# Engineering a nanobody against a Paenibacillus HAD-IA family hydrolase

The target was an HAD-IA family hydrolase from Paenibacillus: MTTNERIHREGDGSVAAAARPQLVFDIGGVLATNISPLFWNLVANEAKRPVEQIYRPYKEEISGKLWTGEVTEAAFWEWLVQHAEGLSMDQGKAFLEESLVPLPALREVERWSMAADIHILSNHVETWIAPLISDVRPHLASVTISSLAGYRKPHREAFDIVAAKLRQNAPILFVDDQQRNLEAAETAGWATLLADPNGHWIGEVDAWLDAAARTVIADE

The starting nanobody, numbered sequentially along its chain, was: QVQLVESGGGLVQAGDSLRLSCAASGRTFSIFFMGWFRQAPGKERERVASINTVTGKTDYADSVKGRFTISRDNAKRTLYLQMNTLKPEDTAVYYCAAVNASKTKYWGQGTQVTVSS

Predicted structure:
């Protein structure tokens, strides 16, 4: 794909063409559904227990370590079946699959990749995400998943890992459904966009890409 | 809805420098172009400088090239105009302007710059 930089580059030396835009997407709530609350309600219903009796210990003991890879996926499943008596590992995995569903924006990734480099930055377990993004993988310039990287949003290190993969001096737009992650990205100097549940943000990405391609403001 | 508030105007002598600020608030994501305009008494409002907020590319009126610099602090959502080597003909009310993706224009209330000879 030819960058806009090559098309607009001139020899005057005082004006540089913009480097190819960089789009960084979350997965949960952006390209696919979040697993919470559906997953936890399915687990609790199967275990015939109040969801808080399983979810609270998960949040206190497991969640942070799972998202950074300190707790393995296998260890998570073992923990879950111990805390949700009567739930099998296969049932838990089926509930997870039911809880992860593509959102409309996933279908736009190929089209956006024609105008920008597409990157993923997600707090997630890699094996849970891999099937979800497999069809769009050829259109992704990089994929950073917290459980493999060892750092999660909103910690600065997660953004630094992605930043090393971005083109220098390029416009960067980060899209996430969590305000705290947007605030952290702003601290790193990135433009941000909140992914609303109704998908209005998709058109705003298109408008941002159009602006990145323009060289002149209309005099009006 | 976007709100723009200018500051930094005043009375200066020819040859002096002055820096104008424009604080933007509200729904500013889709503001991809900002600029400074000025209107001298009895004259039409004219563009002074503009910036593409996505790429950082700037453009200037010929009358201010080399003397004025537009810039933006993304973290503070503030647009600046550094005006050096001011001349009496730079005397005007200076307006901050922003244009959203839908071509809606937003204007500040203006700040007076007066350059005495």
């Amino acid at each position: 794909m030819t960058t806009n930089e090559r098309i607009h580059r001139e020899g005057d030396g005082s004006v540089a063409a913009a480097a190819r835009p960089q789009l960084v997407f979350d997965i949960g709530g952006v390209l696919a559904t979040n697993i919470s609350p559906l997953f936890w309600n399915l687990v609790a219903n199967e275990a015939k227990r109040p969801v808080e009796q399983i979810y609270r210990p998960y949040k206190e003991e497991i969640s942070g370590k799972l998202w950074t890879g300190e707790v393995t996926e296998a260890a998570f499943w073992e923990w879950l079946v111990q805390h949700a008596e009567g739930l099998s590992m296969d049932q838990g995995k089926a509930f997870l699959e039911e809880s992860l569903v593509p959102l409309p924006a996933l279908r736009e990734v190929e089209r956006w990749s024609m105008a920008a480099d597409i990157h993923i930055l997600s707090n997630h377990v890699e094996t849970w995400i891999a099937p979800l993004i497999s069809d769009v993988r050829p259109h992704l310039a990089s994929v950073t998943i917290s459980s493999l990287a060892g750092y999660r949003k909103p910690h600065r290190e997660a953004f630094d890992i992605v930043a090393a993969k971005l083109r220098q001096n390029a416009p960067i737009l980060f899209v996430d459904d969590q305000q705290r992650n947007l605030e952290a990205a702003e601290t790193a100097g990135w433009a941000t966009l909140l992914a609303d549940p109704n998908g209005h943000w998709i058109g705003e990405v298109d408008a941002w890409l159009d602006a990145a391609a323009r060289t002149v403001i209309a005099d009006e | 809805q976007v709100q723009l508030v200018e500051s930094g105007g005043g009375l200066v002598q020819a040859g002096d420098s002055l820096r104008l600020s424009c604080a933007a608030s509200g729904r500013t994501f889709s503001i991809f172009f900002m600029g400074w305009f000025r209107q001298a008494p009895g004259k039409e409002r004219e563009r002074v400088a503009s910036i593409n907020t996505v790429t950082g590319k700037t453009d200037y009126a010929d009358s201010v090239k080399g003397r004025f610099t537009i810039s933006r602090d993304n973290a503070k959502r503030t647009l600046y105009l550094q005006m050096n080597t001011l001349k009496p003909e730079d005397t005007a009310v200076y307006y901050c302007a922003a244009v959203n993706a839908s071509k809606t224009k937003y204007w500040g209330q203006g700040t007076q710059v007066t350059v005495s000879s």

All structures and binding effects described here were computed rather than measured, and they may be mistaken.

## CDR1, CDR2 and the target's C-terminal region

The first mutant put tyrosine in place of the binder's Ser50 and phenylalanine in place of Thr55, and the modelled interaction became much weaker. In the parent sequence, Ser50 had grazed target Ile217, while Thr55 rested against target Ala18 and Ala212. The mutant had no reliable pose. Either new ring may have crowded CDR2.

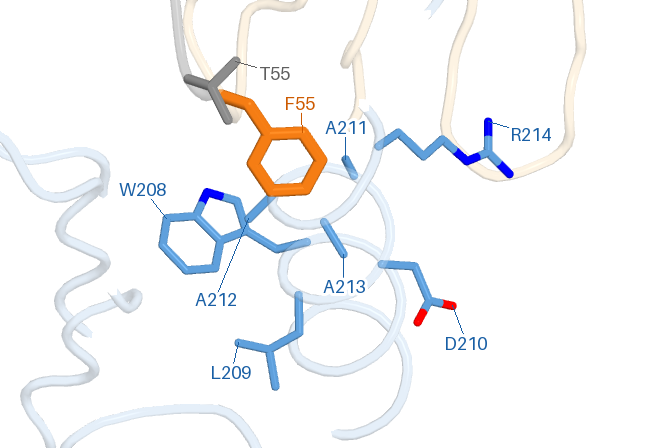
Phenylalanine (orange) in place of binder Thr55 (gray), overlaid on the parent pose, with target residues Trp208 to Arg214 in blue. Each close-up shows one of several predicted models, with close polar atoms joined by dashes; the text counts only contacts that most of the models share.

Lysine in place of Ser30, with serine in place of Lys57, was computed to be strongly unfavorable. Binder Ser30 had made no steady contact, whereas Lys57 had leaned on target Val15. Serine may have been too short to reach it, but the mutant could not be placed with confidence.

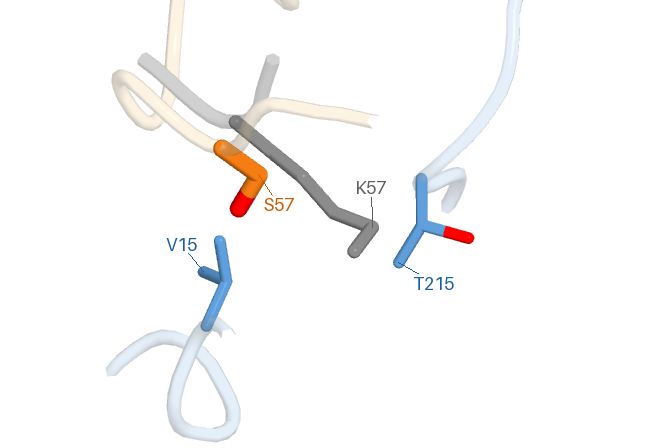
Serine in place of binder Lys57, with target Val15 and Thr215.

With leucine in place of Phe32 and tryptophan in place of Ser50, the modelled interaction weakened. The binder's Phe32 had covered Ala207, Trp208 and Ala211 on a target helix. No dependable pose emerged, leaving both the lost ring and the added bulk near target Ile217 as possible causes.

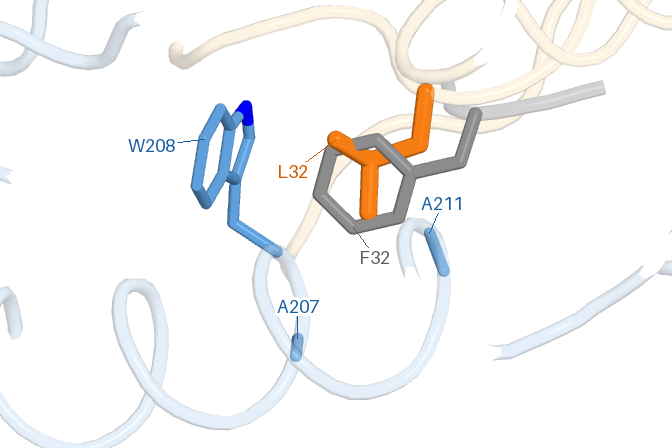
Leucine in place of binder Phe32, with target Ala207, Trp208 and Ala211.

Methionine in place of Phe32 and arginine in place of Lys105 made the modelled interaction far weaker. Binder Lys105 had held target Glu220 through packing, a salt bridge and a hydrogen bond to its backbone. The new contacts were uncertain. Since methionine preserved hydrophobicity and arginine preserved charge, shape probably mattered at one or both sites.

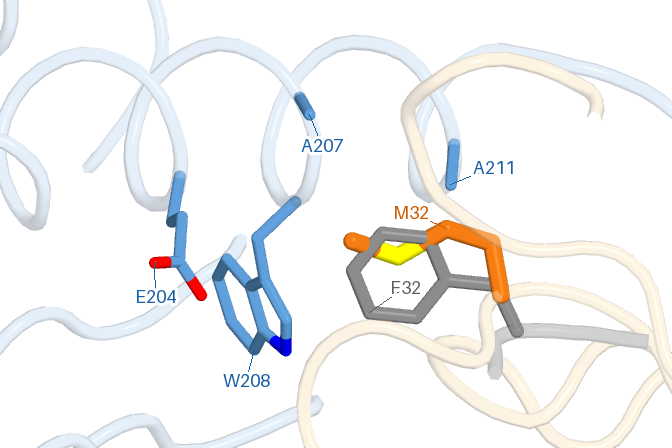
Methionine in place of binder Phe32, with target Glu204, Ala207, Trp208 and Ala211.

Asparagine in place of Thr55, with threonine in place of Val99, was computed to be favorable. The pose shifted, and binder position 55 exchanged its packing against two alanines for hydrogen bonds to the backbone of target Ala212 and Arg214. An amide plausibly suited this spot, since backbone groups often lack partners where a helix ends. Binder Thr99 brushed target Glu220, whereas valine had made no steady contact, so it may also have contributed. This mutant became the parent sequence.

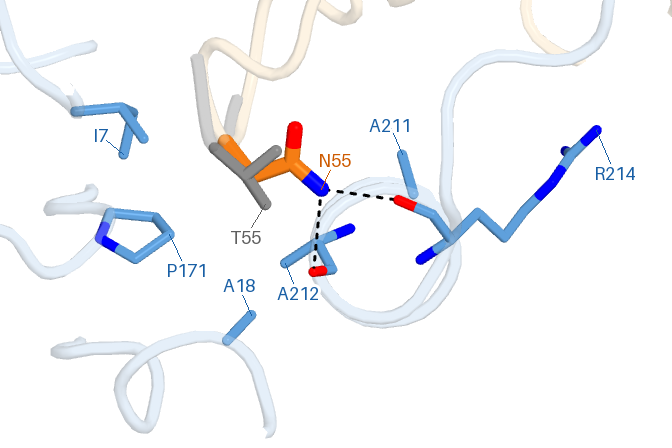
Asparagine in place of binder Thr55, with target Ala18, Pro171, Ala212 and Arg214.

## The surface around target Trp208

Tyrosine in place of Phe29 and lysine in place of Ile51 greatly weakened the modelled interaction. Binder Phe29 had nestled among target Leu173, Thr192, Leu193, Glu204 and Trp208, while Ile51 had just reached target Val216. A hydroxyl or a charge may have been costly in these largely nonpolar surroundings, although there was no reliable pose to confirm it.

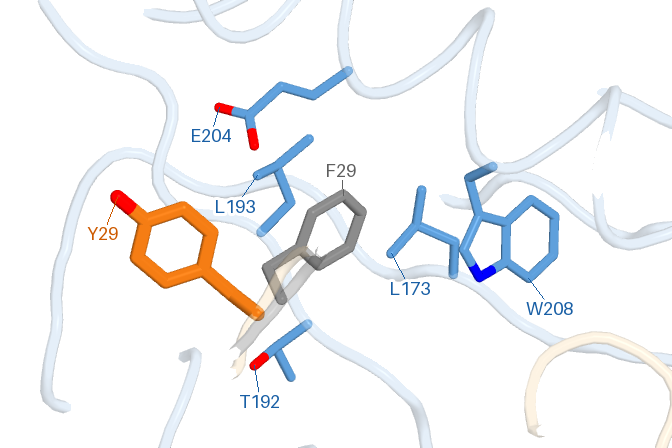
Tyrosine in place of binder Phe29, overlaid on the parent pose, with target Leu173, Thr192, Leu193, Glu204 and Trp208.

A mutant with asparagine in place of Phe32 and glutamate in place of Val54 was computed to be highly unfavorable. Both original binder residues had lain against target Trp208 and Ala211, and the mutant found no convincing position. Its polar groups would probably have had to shed water with little compensation from this hydrophobic face.

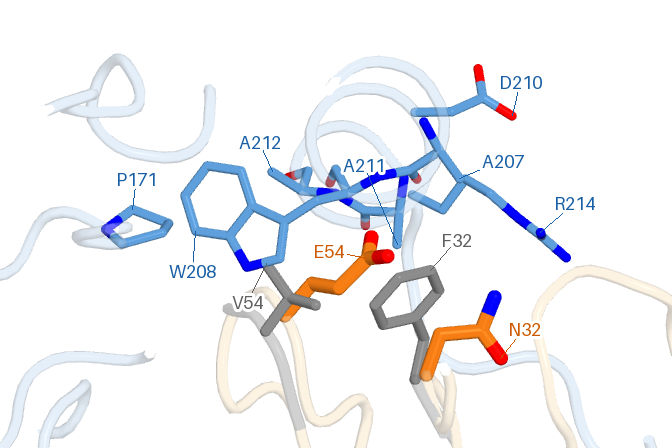
Glutamate in place of binder Val54 and asparagine in place of Phe32, overlaid on the parent pose, with target Ala207, Trp208, Ala211 and Ala212.

## The target helix and the loop beyond it

The modelled interaction grew weaker with tyrosine in place of Phe33 and isoleucine in place of Asn55. Binder Phe33 had packed against target Arg214, but tyrosine only skimmed it and Ala211. Ile55 lay against target Ala212 without asparagine's hydrogen bonds, a likely cost. The pose also moved, separating binder Arg47 from target Ala218.

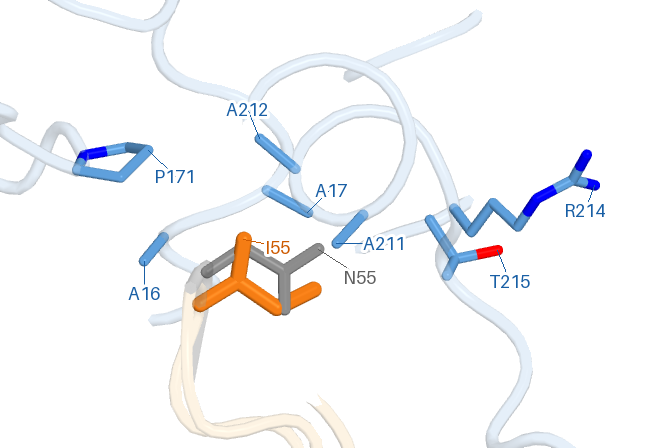
Isoleucine in place of binder Asn55, with target Pro171, Ala211, Ala212 and Arg214.

Alanine in place of both Asn55 and Thr58 was computed to be unfavorable. The methyl group of binder Ala55 could form no hydrogen bonds and scarcely reached target Ala212, while position 58 lost its light touch on target Val216. Binder Arg47 again left target Ala218 as the pose shifted. The missing amide offered a reasonable, though unisolated, explanation.

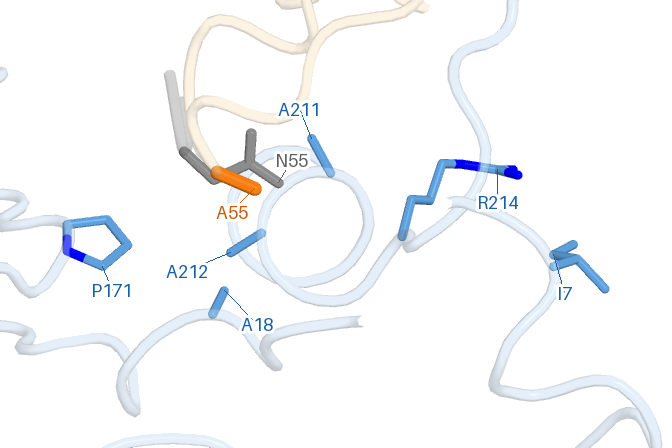
Alanine in place of binder Asn55, with target Ala211, Ala212 and Arg214.

Tyrosine in place of Phe32, together with isoleucine in place of Lys57, gave a weaker modelled interaction. Binder Tyr32 kept phenylalanine's partners on the helix. Ile57 packed against target Thr215 and Ile217, whereas lysine had only grazed Ala18, Thr215 and Val216. In the altered pose, binder Arg47 and Asp59 lost their packing on target Ala218 and Val216, respectively. These contacts did not clearly identify a cause.

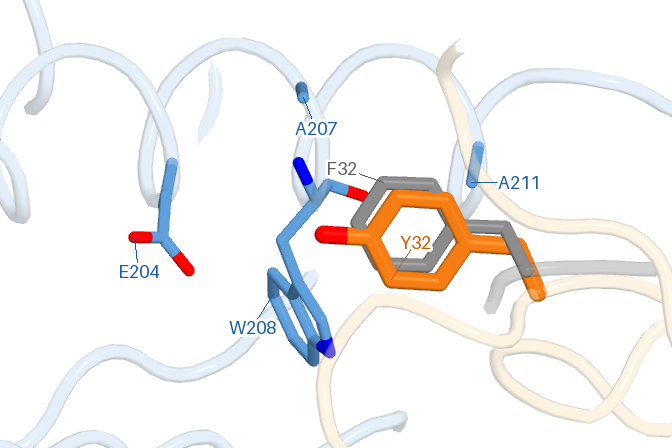
Tyrosine in place of binder Phe32, with target Glu204, Ala207, Trp208 and Ala211.

Glutamine in place of Phe29 and tyrosine in place of Phe33 were together computed to be very unfavorable. Of binder Phe29's broad contacts, glutamine retained only a faint one with target Thr192. As the binder shifted, its residue 33 moved from target Arg214 to Ile217, and its Arg47 left target Ala218. Vacating the hydrophobic patch seemed the likeliest cost.

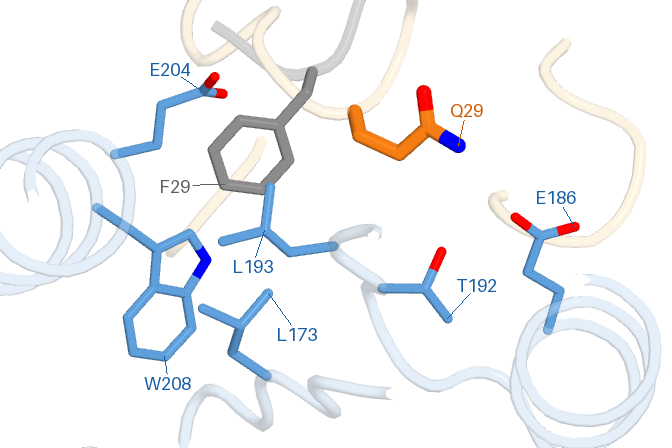
Glutamine in place of binder Phe29, with target Leu173, Thr192, Leu193 and Trp208.

With lysine in place of Arg27 and aspartate in place of Asn55, the modelled interaction weakened sharply. Binder Arg27 had no steady contact in this parent sequence, and the mutant's pose was uncertain. Aspartate resembles asparagine in shape, but its charged side chain lacks a hydrogen bond donor and may have been repelled by the target's backbone carbonyls.

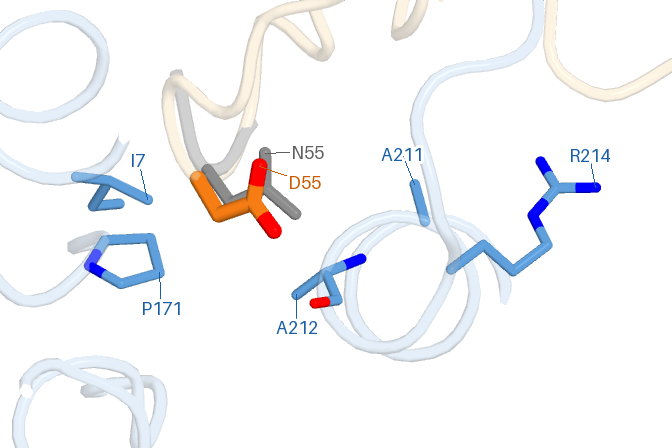
Aspartate in place of binder Asn55, with target Ala211, Ala212 and Arg214.

Leucine in place of Phe32, paired with proline in place of Thr99, was computed to be strongly unfavorable. No trustworthy pose resulted. Leucine may have covered the target helix less well than the ring had. Although binder Thr99 had hardly touched target Glu220, proline could have distorted the CDR3 backbone.

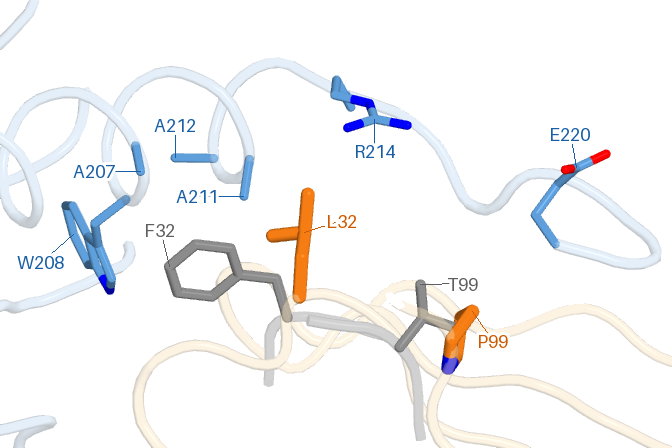
Leucine in place of binder Phe32 and proline in place of Thr99, overlaid on the parent pose, with target Ala207, Trp208, Ala211 and Glu220.

With leucine in place of Ile31 and isoleucine in place of Lys57, the modelled interaction became stronger. Binder position 31 made no steady contact before or after, while Ile57 replaced lysine's glancing contacts with packing against target Thr215. The pose shifted, bringing binder Phe33 onto target Ala211 and binder Ser50 onto target Ile217. These gains may have outweighed the packing lost by binder Arg47 and Asp59. Because Ile57 had also appeared in the unfavorable Tyr32 mutant, the comparison suggested that Tyr32 had hurt, that Leu31 helped indirectly, or both. This mutant became the parent sequence.

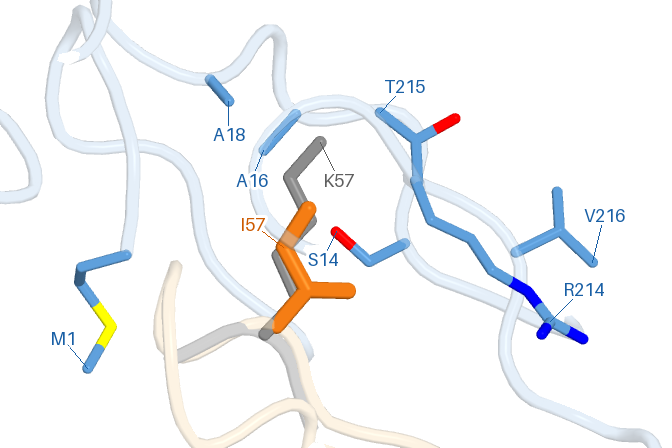
Isoleucine in place of binder Lys57, with target Ala18, Arg214, Thr215 and Val216.

Valine in place of Asn55, with glycine in place of Ala101, was computed to be unfavorable. Binder Val55 traded the backbone hydrogen bonds for packing against target Ala18, Pro171 and Ala212, apparently a poor exchange, and binder Val54 lost target Ala211. The slight contact of position 101 moved from target Ala207 to Arg214, and glycine may also have loosened CDR3.

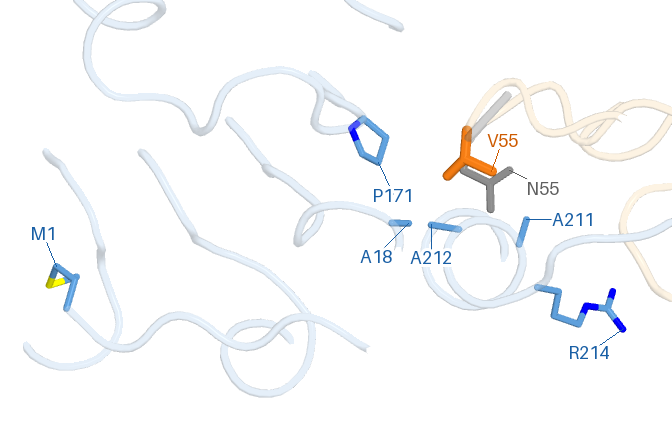
Valine in place of binder Asn55, with target Ala18, Pro171, Ala212 and Arg214.

## The interface as a whole

The best design carried leucine in place of Ile31, asparagine in place of Thr55, isoleucine in place of Lys57 and threonine in place of Val99. Its modelled interaction was much stronger than that of the starting nanobody, and its interface was predicted with moderate confidence.

Its sequence was: QVQLVESGGGLVQAGDSLRLSCAASGRTFSLFFMGWFRQAPGKERERVASINTVNGITDYADSVKGRFTISRDNAKRTLYLQMNTLKPEDTAVYYCAATNASKTKYWGQGTQVTVSS

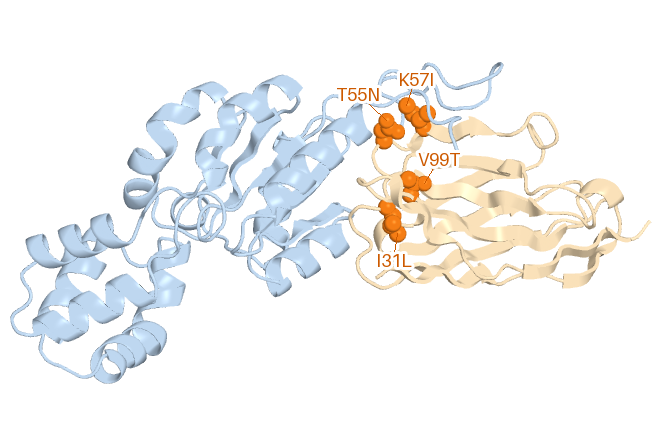
The final complex, with the target pale blue, the binder pale orange and the side chains that differ from the start as orange spheres.

The predictions favored a binder that surrounded target Trp208 with hydrophobic side chains: Phe29 toward target Leu173 and Leu193, Phe32 along the helix, and Val54 near its end. Just beyond, they favored neutral amides, with binder Asn52 and Asn55 bonding to the target backbone across Ala211, Ala212 and Arg214. Along the target's tail, the binder's aromatic Phe33, nonpolar Ile57 and small Ser50 met Arg214, Thr215 and Ile217, respectively. At the edges, binder Arg27 formed a salt bridge with target Glu204, and binder Phe37 and Lys105 lay against target Glu220.

Since replacements always came in pairs, each positional preference remained an inference. The predictions argued against removing or hydroxylating the rings at binder positions 29 and 32, and against tyrosine at 33, large aromatics at 50 and negative charge at 54 or 55. At position 55, they favored keeping an amide that could bond to the target backbone over any nonpolar side chain tried.